Redesigning an antibody Fv against SdhE

The target is the FAD assembly factor SdhE from Cardiobacteriaceae: MNPRLAWLSRRGIKELDIVLQSYLQDDYADAPPAEQQAFASLLEYQDPDILDRLFHGVEDSNAQIAALVVRLRGR

The starting Fv, with VH and VL each numbered sequentially: VH: QVELVQSGAEVKKPGESLKISCKGSGYTSTNYIIGWVRQAPGKGLEWMGEINLGNLDAEYSPSFQGQVTISADKSISTAYLQWSSLKASDTAMYYCARYNLAYDALQYWGQGTLVTVSS VL: DIALTQPASVSGSPGQSITISCTGTSSDGGGFSYVSWYQQHPGKAPKLMIYEDSNRPSGVSNRFSGSKSGNTASLTISGLQAEDEADYYCSSSPTIIILEVFGGGTKLTVL

This is the structural model for those sequences.
């Protein structure tokens, strides 16, 4: 596991930590490069923005991030 | 486009303090990792440490632990490298660089800050 | 401690291929993760040429290729051009902690 991705996946918010860390542990390594890049980009968002996309129905304008968010919601 | 702009060159004497800066722009996110890399005149690159702007935690190379302080001001997208008491051996070029997290590599580099410490 | 060893210099003629090696050693027997390669022209900041052993960032010529076998990574530059004359650094980290290590650098001369 990439220790810097793990570092940025620890947000200190239970809902985010569950979704982000489980994706990194279980799915990231086997994901296509575009999805890996989308995950890395999502981690650079502030916590409210990640929460909005995952739990509050906000759609991201970036198509690759939007597709990743759909996969994250289905976990 | 990601851009890192560092503060200007410094000429200091041994024992003086110094804080140099690395300001990021060209993006809206504030949660990324900035590393600091030293290059003494005519020498190779040395990773000094890095800071996670998401939580403001810094990690240091064992060679630089206790020798410098890495910090940041998230509100202005700026990372800092700081000495409390400069030594002549601190004379070097100092680069900041941003990781591309998917690459786990330093993709975006500042222009460098030359620090000269002499009596 | 983790160290990456590179030859101090390599040289080649225009049009030839050259390879720069980067060999990892560790006093505690720890593993290296992926290797990255950086190019640095005099007076300029380093440029990322290879990440994850063999991948090129967008905008890097396909004349640059990377590989790794065991504890040795290699950067190969085919079709040497005068502009390739620069210093080249490998980098890597341990697999379990946040740390980055650079090799000592290799000066490439194009003759």
């Amino acid at each position: 596991m990439n220790p810097r991705l793990a570092w940025l996946s620890r947000r200190g918010i239970k809902e985010l930590d569950i979704v982000l860390q489980s994706y990194l542990q279980d799915d990231y390594a086997d994901a296509p490069p575009a999805e890996q890049q989308a995950f890395a980009s999502l981690l650079e968002y502030q916590d409210p923005d990640i929460l909005d996309r995952l739990f509050h129905g906000v759609e991201d304008s970036n198509a690759q991030i939007a597709a990743l968010v759909v996969r994250l919601r289905g976990r | 486009q990601v851009e890192l702009v560092q503060s200007g060159a410094e000429v200091k004497k041994p024992g003086e303090s110094l804080k140099i800066s690395c300001k990021g722009s060209g993006y809206t996110s504030t949660n990324y990792i900035i590393g600091w890399v030293r290059q003494a005149p005519g020498k190779g690159l040395e990773w000094m440490g890095e800071i996670n702007l998401g939580n403001l935690d810094a990690e240091y190379s064992p060679s630089f632990q206790g020798q410098v302080t890495i910090s940041a001001d998230k509100s202005i997208s700026t990372a800092y490298l700081q000495w409390s008491s400069l030594k002549a051996s601190d004379t070097a070029m100092y680069y900041c660089a941003r990781y591309n997290l998917a690459y786990d590599a330093l993709q975006y580099w500042g222009q460098g800050t030359l620090v000269t410490v002499s009596s | 401690d983790i160290a990456l060893t590179q030859p101090a210099s390599v040289s080649g003629s225009p049009g030839q291929s050259i390879t720069i090696s980067c060999t990892g050693t560790s006093s505690d027997g720890g593993g290296f993760s992926y290797v990255s390669w950086y190019q640095q022209h005099p007076g300029k900041a380093p440029k990322l040429m290879i990440y994850e052993d063999s991948n090129r960032p967008s905008g890097v010529s396909n004349r640059f290729s990377g590989s790794k076998s065991g504890n040795t990574a290699s950067l190969t530059i085919s079709g040497l051009q005068a502009e390739d004359e620069a210093d080249y650094y490998c980098s890597s980290s341990p697999t379990i902690i946040i740390l980055e290590v650079f090799g000592g650098g290799t000066k490439l001369t194009v003759l």

All structures and binding outcomes here are computed predictions, not experimental measurements.

1. The first variant is VH p.Ile33Tyr + p.Ala102Asn. Ile33 in CDR-H1 rests against target Arg4, Trp7 and Leu8, and Ala102 in CDR-H3 against target Gln37. With these changes, the complex is predicted to be much less stable. No reliable pose emerges. Tyrosine may crowd the target helix, but either change could be responsible.

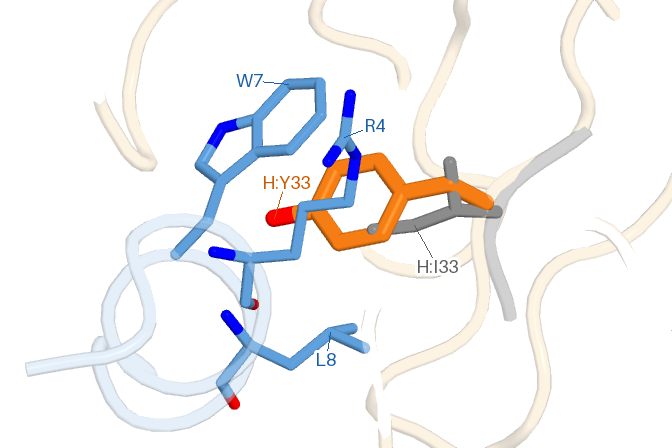
VH p.Ile33Tyr overlaid on the parent's pose, with the old side chain gray, the new orange, and target Arg4, Trp7 and Leu8 blue. The close-ups each come from a single predicted structure, whose polar contacts are dashed; only those that persist from model to model count as bonds in the text.

2. VH p.Asn31Leu + p.Tyr99Leu replaces Asn31, which hydrogen-bonds to the backbone of target Glu44 and Tyr45, and Tyr99, which lies against and hydrogen-bonds to target Arg4. This variant is expected to bind far less avidly than the parent, still the starting design. The leucines touch the same partners without those bonds, suggesting that nonpolar contact alone is a poor substitute.

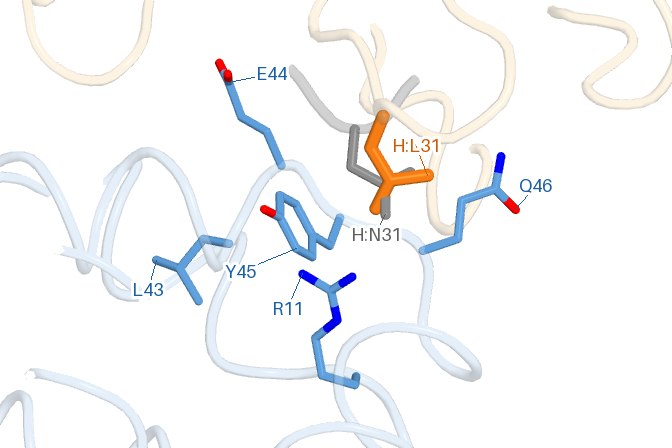
VH p.Asn31Leu with target Glu44, Tyr45 and Gln46.

3. VH p.Asn31Asp + p.Asn100Ser alters the same Asn31, along with Asn100, which grazes target Gln37. Against the parent, it loses heavily on predicted affinity. Asp31 makes no lasting contact, and Ser100 only brushes target Glu44. That glutamate may repel the new carboxylate.

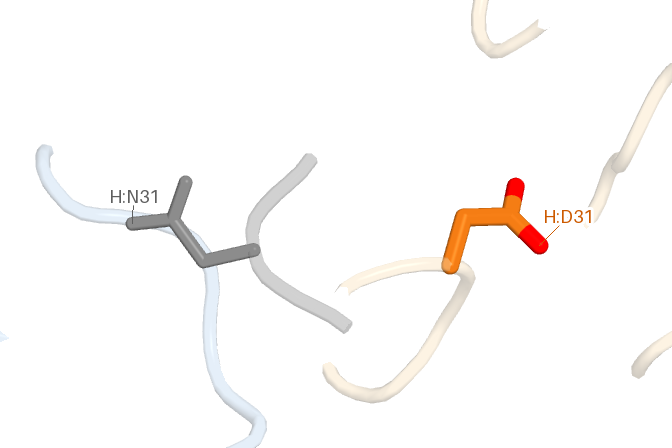
VH p.Asn31Asp, with the parent overlaid on the new pose and no target residue near enough to draw.

4. VH p.Glu50Pro + p.Asp57Asn changes CDR-H2, where both old residues touch target Trp7 and Glu50 forms a salt bridge with target Arg4. This sequence is modelled to bind more loosely. Pro50 keeps only the Trp7 contact, Asn57 scarcely reaches that ring, and VL Glu100 also loses its bridge to Arg4. Weaker charge pairing probably contributes.

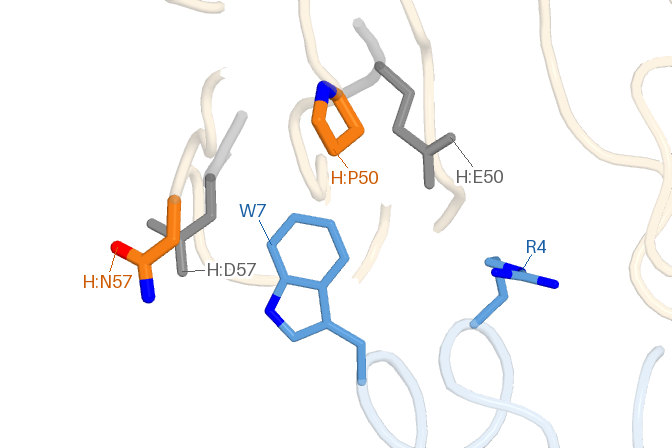
VH p.Glu50Pro + p.Asp57Asn with target Arg4 and Trp7.

5. VH p.Tyr99Glu + p.Ala102Thr replaces CDR-H3 residues touching target Arg4 and Gln37, respectively. When you put both in, predicted affinity falls. Both positions still touch their partners, and Glu99 hydrogen-bonds to target Asn2 instead of Arg4. An aromatic ring may suit this side of the arginine better than another acid.

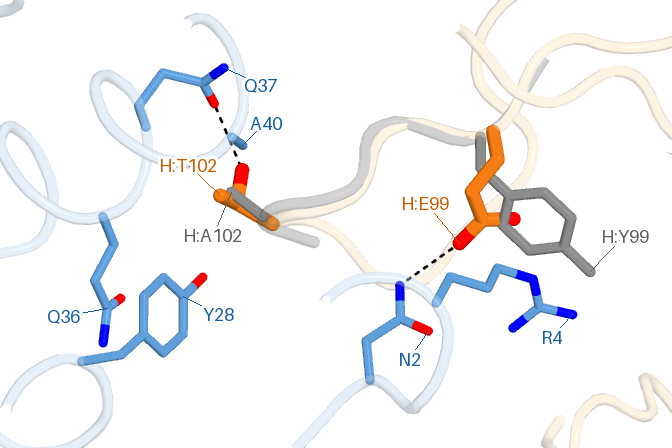
VH p.Tyr99Glu + p.Ala102Thr with target Asn2, Arg4 and Gln37.

6. VH p.Glu50Trp replaces only the glutamate that pairs with target Arg4 and touches target Trp7. Assuming the binder acquires it, the complex is expected to be far less stable. The binder cannot be placed with confidence. Losing the charge while adding a bulky ring is a plausible cause.

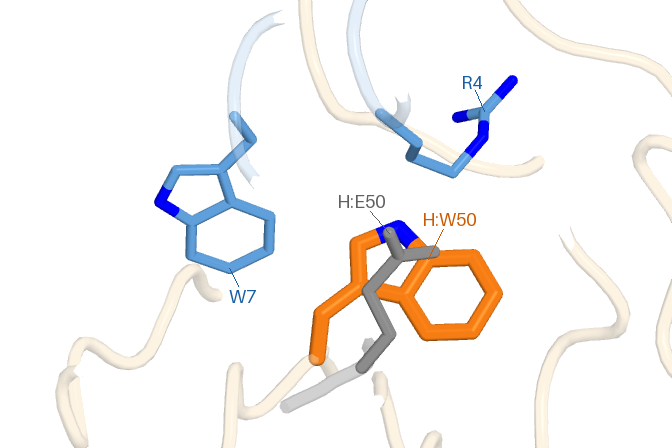
VH p.Glu50Trp with target Arg4 and Trp7.

7. VH p.Ile51Tyr changes a CDR-H2 residue that only skims target Trp7. The variant is predicted to bind less avidly than the parent. Tyr51 has no persistent contact, and VH Asp57 comes away from Trp7, so the larger side chain may disturb the loop.

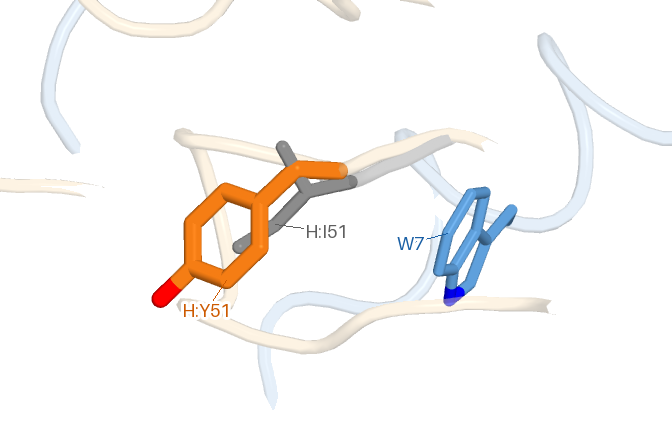
VH p.Ile51Tyr with target Trp7.

8. Next comes VH p.Glu59Asp + p.Asp104Tyr. Glu59 lies against target Trp7, while Asp104 touches target Asn2 and forms a salt bridge with target Arg4. Against the parent, the variant loses badly on computed affinity. No dependable pose explains this, though removing an acid beside Arg4 is a reasonable suspect.

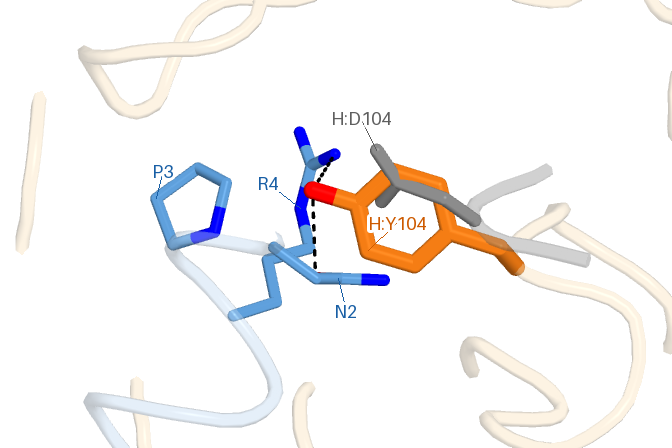
VH p.Asp104Tyr with target Asn2, Pro3 and Arg4.

9. VH p.Tyr32Arg + VL p.Glu100Trp replaces a tyrosine grazing target Glu44 and a CDR-L3 glutamate paired with target Arg4. This sequence is predicted to bind much more loosely. Arg32 gains a salt bridge to Glu44, but VH Ser29 and Asn31 lose their hold on that residue, and Trp100 merely leans on Arg4. The new bridge apparently cannot repay those losses.

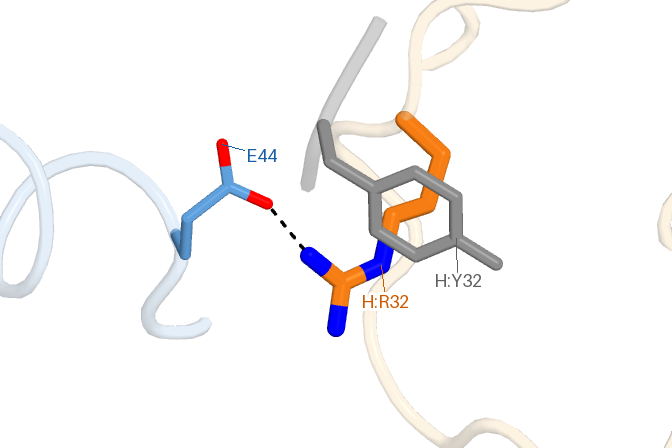
VH p.Tyr32Arg with target Glu44.

10. VH p.Ser29Asn + p.Arg98Val changes partners of target Glu44: Ser29 touches it and Arg98 pairs with its charge. When you make both changes, modelled affinity drops. Asn29 just reaches target Gln46 and Val98 makes no stable contact, which suggests that engaging Glu44 matters.

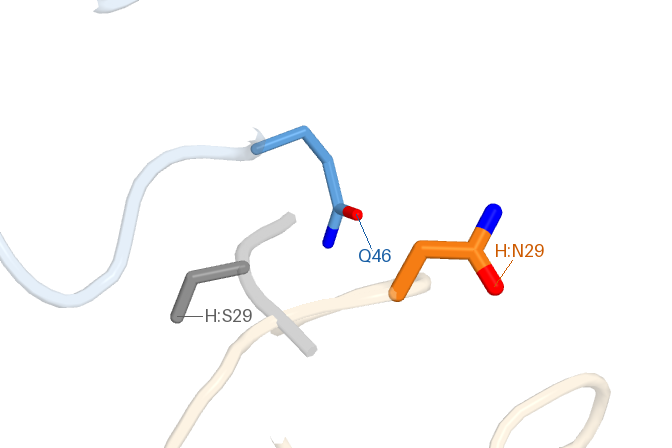
VH p.Ser29Asn with target Gln46, the parent overlaid on the new pose.

11. VH p.Thr30Tyr replaces a CDR-H1 residue that lightly brushes target Glu44 and Gln46. With this change, the complex is predicted to be more stable, and the variant becomes the parent. Tyr30 rests on Gln46, and its backbone hydrogen-bonds to that of Glu44. The ring may help seat CDR-H1 against this stretch of the target.

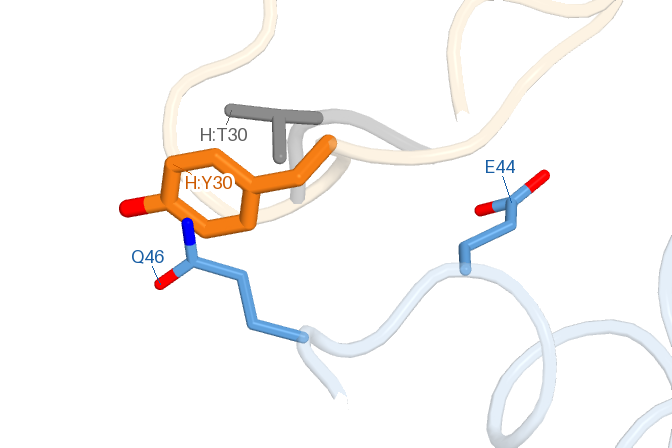
VH p.Thr30Tyr with target Glu44 and Gln46.

12. VH p.Asn100Gln lengthens a CDR-H3 side chain that hardly reaches target Gln37. The variant is expected to bind about as well as the parent, which is retained. Gln100 finds no steady partner, so there is probably little contact to gain or lose.

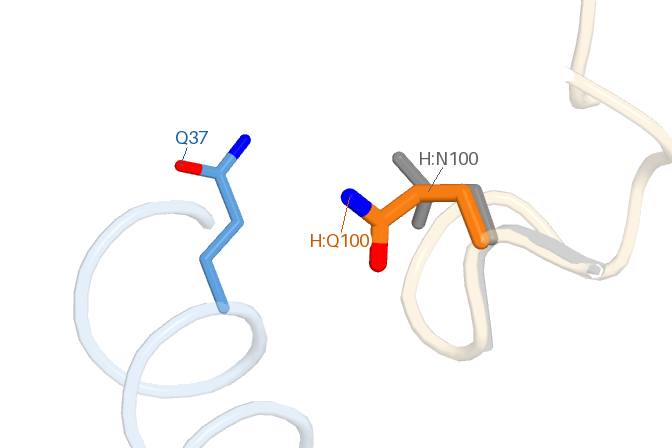
VH p.Asn100Gln with target Gln37.

13. VH p.Arg98Lys swaps the basic residue paired with target Glu44 for another. Against the parent, it loses on predicted affinity. Lys98 keeps the salt bridge, but VH Asp104 gives up its own with target Arg4 and hydrogen-bonds to target Asn2. Beyond supplying charge, arginine may help organize CDR-H3.

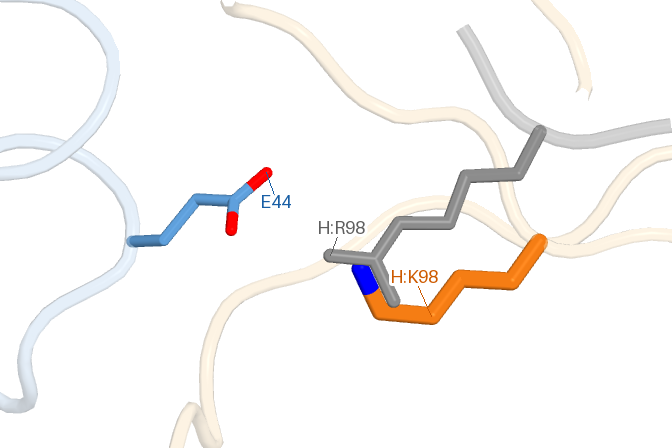
VH p.Arg98Lys with target Glu44.

14. VH p.Asp57Glu + p.Tyr99Phe changes Asp57, which touches target Trp7, and Tyr99, which contacts and hydrogen-bonds to target Arg4. This sequence is modelled to bind more tightly and becomes the parent. Glu57 adds a hydrogen bond to Trp7, perhaps through its longer reach. Phe99 stays against Arg4 without a hydrogen bond, so the hydroxyl seems dispensable. Their separate contributions are unresolved.

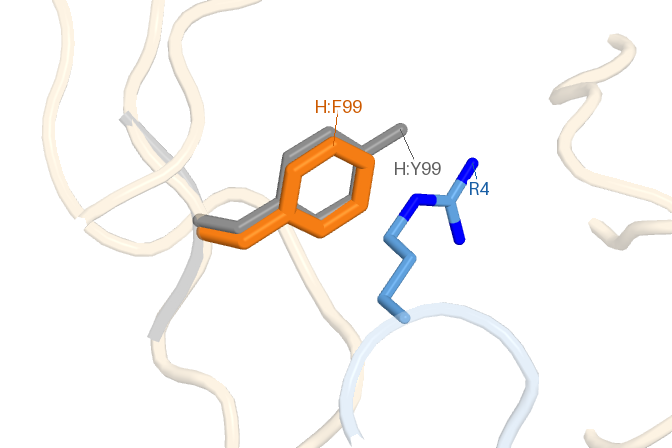
VH p.Tyr99Phe with target Arg4.

15. VH p.Tyr30Thr + p.Glu57Asp restores starting residues where Tyr30 engages target Glu44 and Gln46, and Glu57 bonds to target Trp7. When you put them back, predicted affinity falls sharply. Thr30 only grazes its neighbors, and Asp57 touches Trp7 without a hydrogen bond. Those lost interactions appear to matter jointly, and VH Phe99 alone does not sustain the gains.

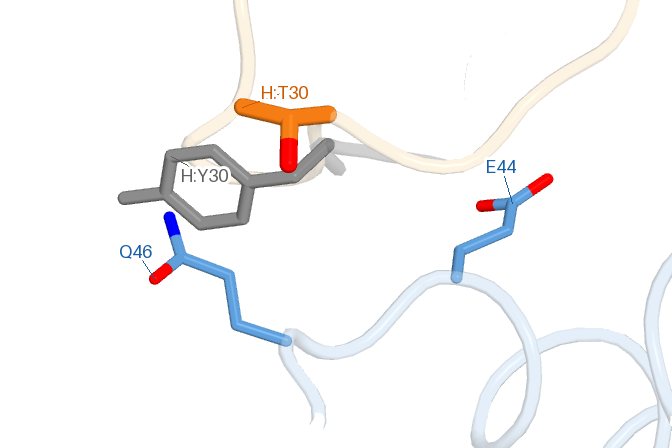
VH p.Tyr30Thr with target Glu44 and Gln46.

16. VH p.Leu101Ile + p.Tyr103Arg alters CDR-H3, where Leu101 touches target Leu8 and Tyr103 has no regular partner. Assuming the binder acquires both, the complex is expected to be more stable, and this variant becomes the parent. Ile101 nestles among target Arg4, Leu5, Leu8 and Ala40, while Arg103 makes no steady contact. Isoleucine's branching may fit this largely nonpolar patch, although an indirect effect of Arg103 remains possible.

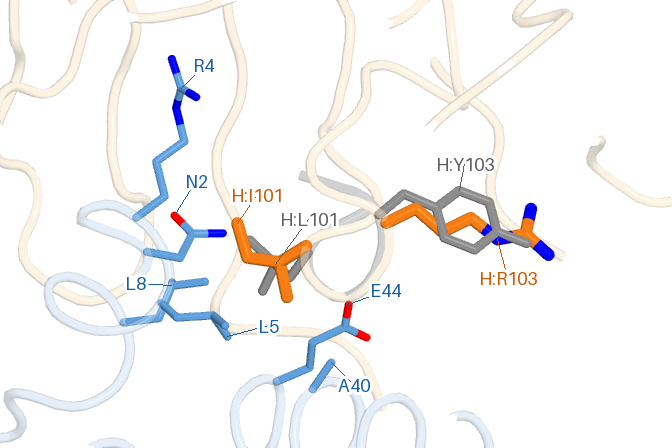
VH p.Leu101Ile + p.Tyr103Arg with target Arg4, Leu5, Leu8 and Ala40.

17. VH p.Glu57Arg + p.Asp104Ile replaces the acids that hydrogen-bond to target Trp7 and pair with target Arg4, respectively. The variant is predicted to bind much less avidly than the parent. Its pose is uncertain, but removing acids and adding a positive charge plausibly disfavors binding around Arg4.

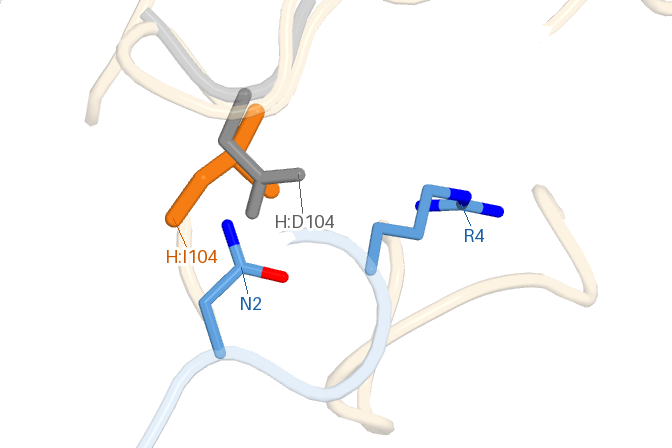
VH p.Asp104Ile overlaid on the parent's pose, with target Asn2 and Arg4.

18. VH p.Ala102Tyr enlarges the CDR-H3 residue resting on target Gln37. It roughly ties with the parent on predicted affinity and is not carried forward. Tyr102 touches target Gln36 as well as Gln37, but extra contact with these polar residues seems to add little.

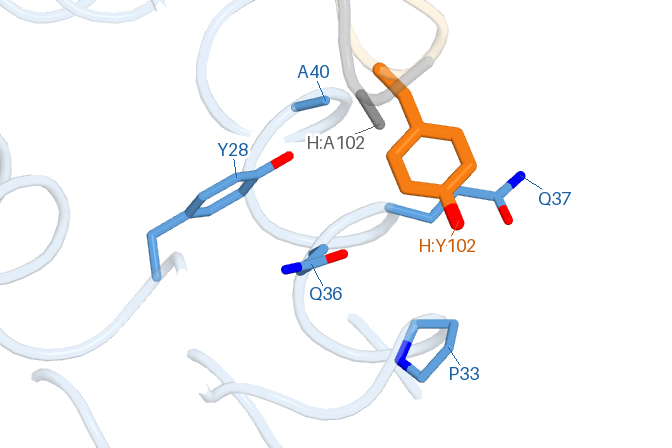
VH p.Ala102Tyr with target Tyr28, Gln36, Gln37 and Ala40.

The best design carries VH p.Thr30Tyr + p.Asp57Glu + p.Tyr99Phe + p.Leu101Ile + p.Tyr103Arg and is predicted to bind far better than the start, with a confidently modelled interface: VH: QVELVQSGAEVKKPGESLKISCKGSGYTSYNYIIGWVRQAPGKGLEWMGEINLGNLEAEYSPSFQGQVTISADKSISTAYLQWSSLKASDTAMYYCARFNIARDALQYWGQGTLVTVSS VL: DIALTQPASVSGSPGQSITISCTGTSSDGGGFSYVSWYQQHPGKAPKLMIYEDSNRPSGVSNRFSGSKSGNTASLTISGLQAEDEADYYCSSSPTIIILEVFGGGTKLTVL

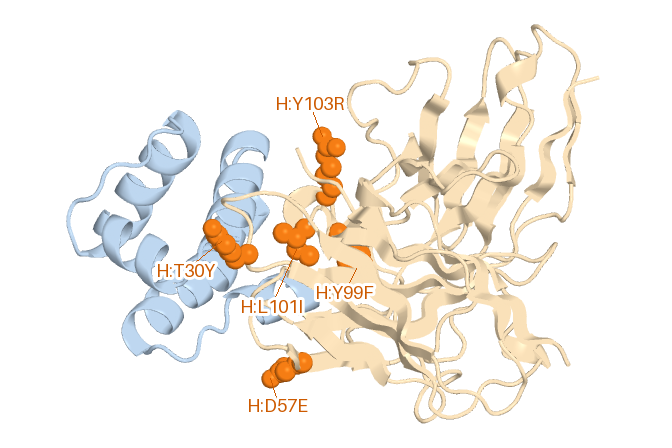
The final complex, with the target pale blue, the binder pale orange, and side chains that differ from the start as orange spheres.

The predictions favor a binder that surrounds target Arg4 with acids, at VH Glu50, VH Asp104 and VL Glu100, and lays an aromatic ring against it from VH position 99. On the same helix, target Trp7 is covered by VH Ile33, Asn52 and Glu59 and VL Ile98, with a hydrogen bond from VH Glu57. A branched nonpolar side chain, VH Ile101, suits the patch around target Leu5, Leu8 and Ala40.

Along target Glu44 to Gln46, the predictions favor arginine at VH 98 for the salt bridge, and VH Ser29, Tyr30 and Asn31 for hydrogen bonds and close contact. VH positions 100 and 102 tolerate at least glutamine and tyrosine, respectively.

They disfavor removing the acids around target Arg4, adding bulky rings at VH 50 or 51 and perhaps 33, and replacing VH Asn31 or Arg98, the latter even with lysine. Several of these preferences rest on paired changes, so they are less certain than those from single changes.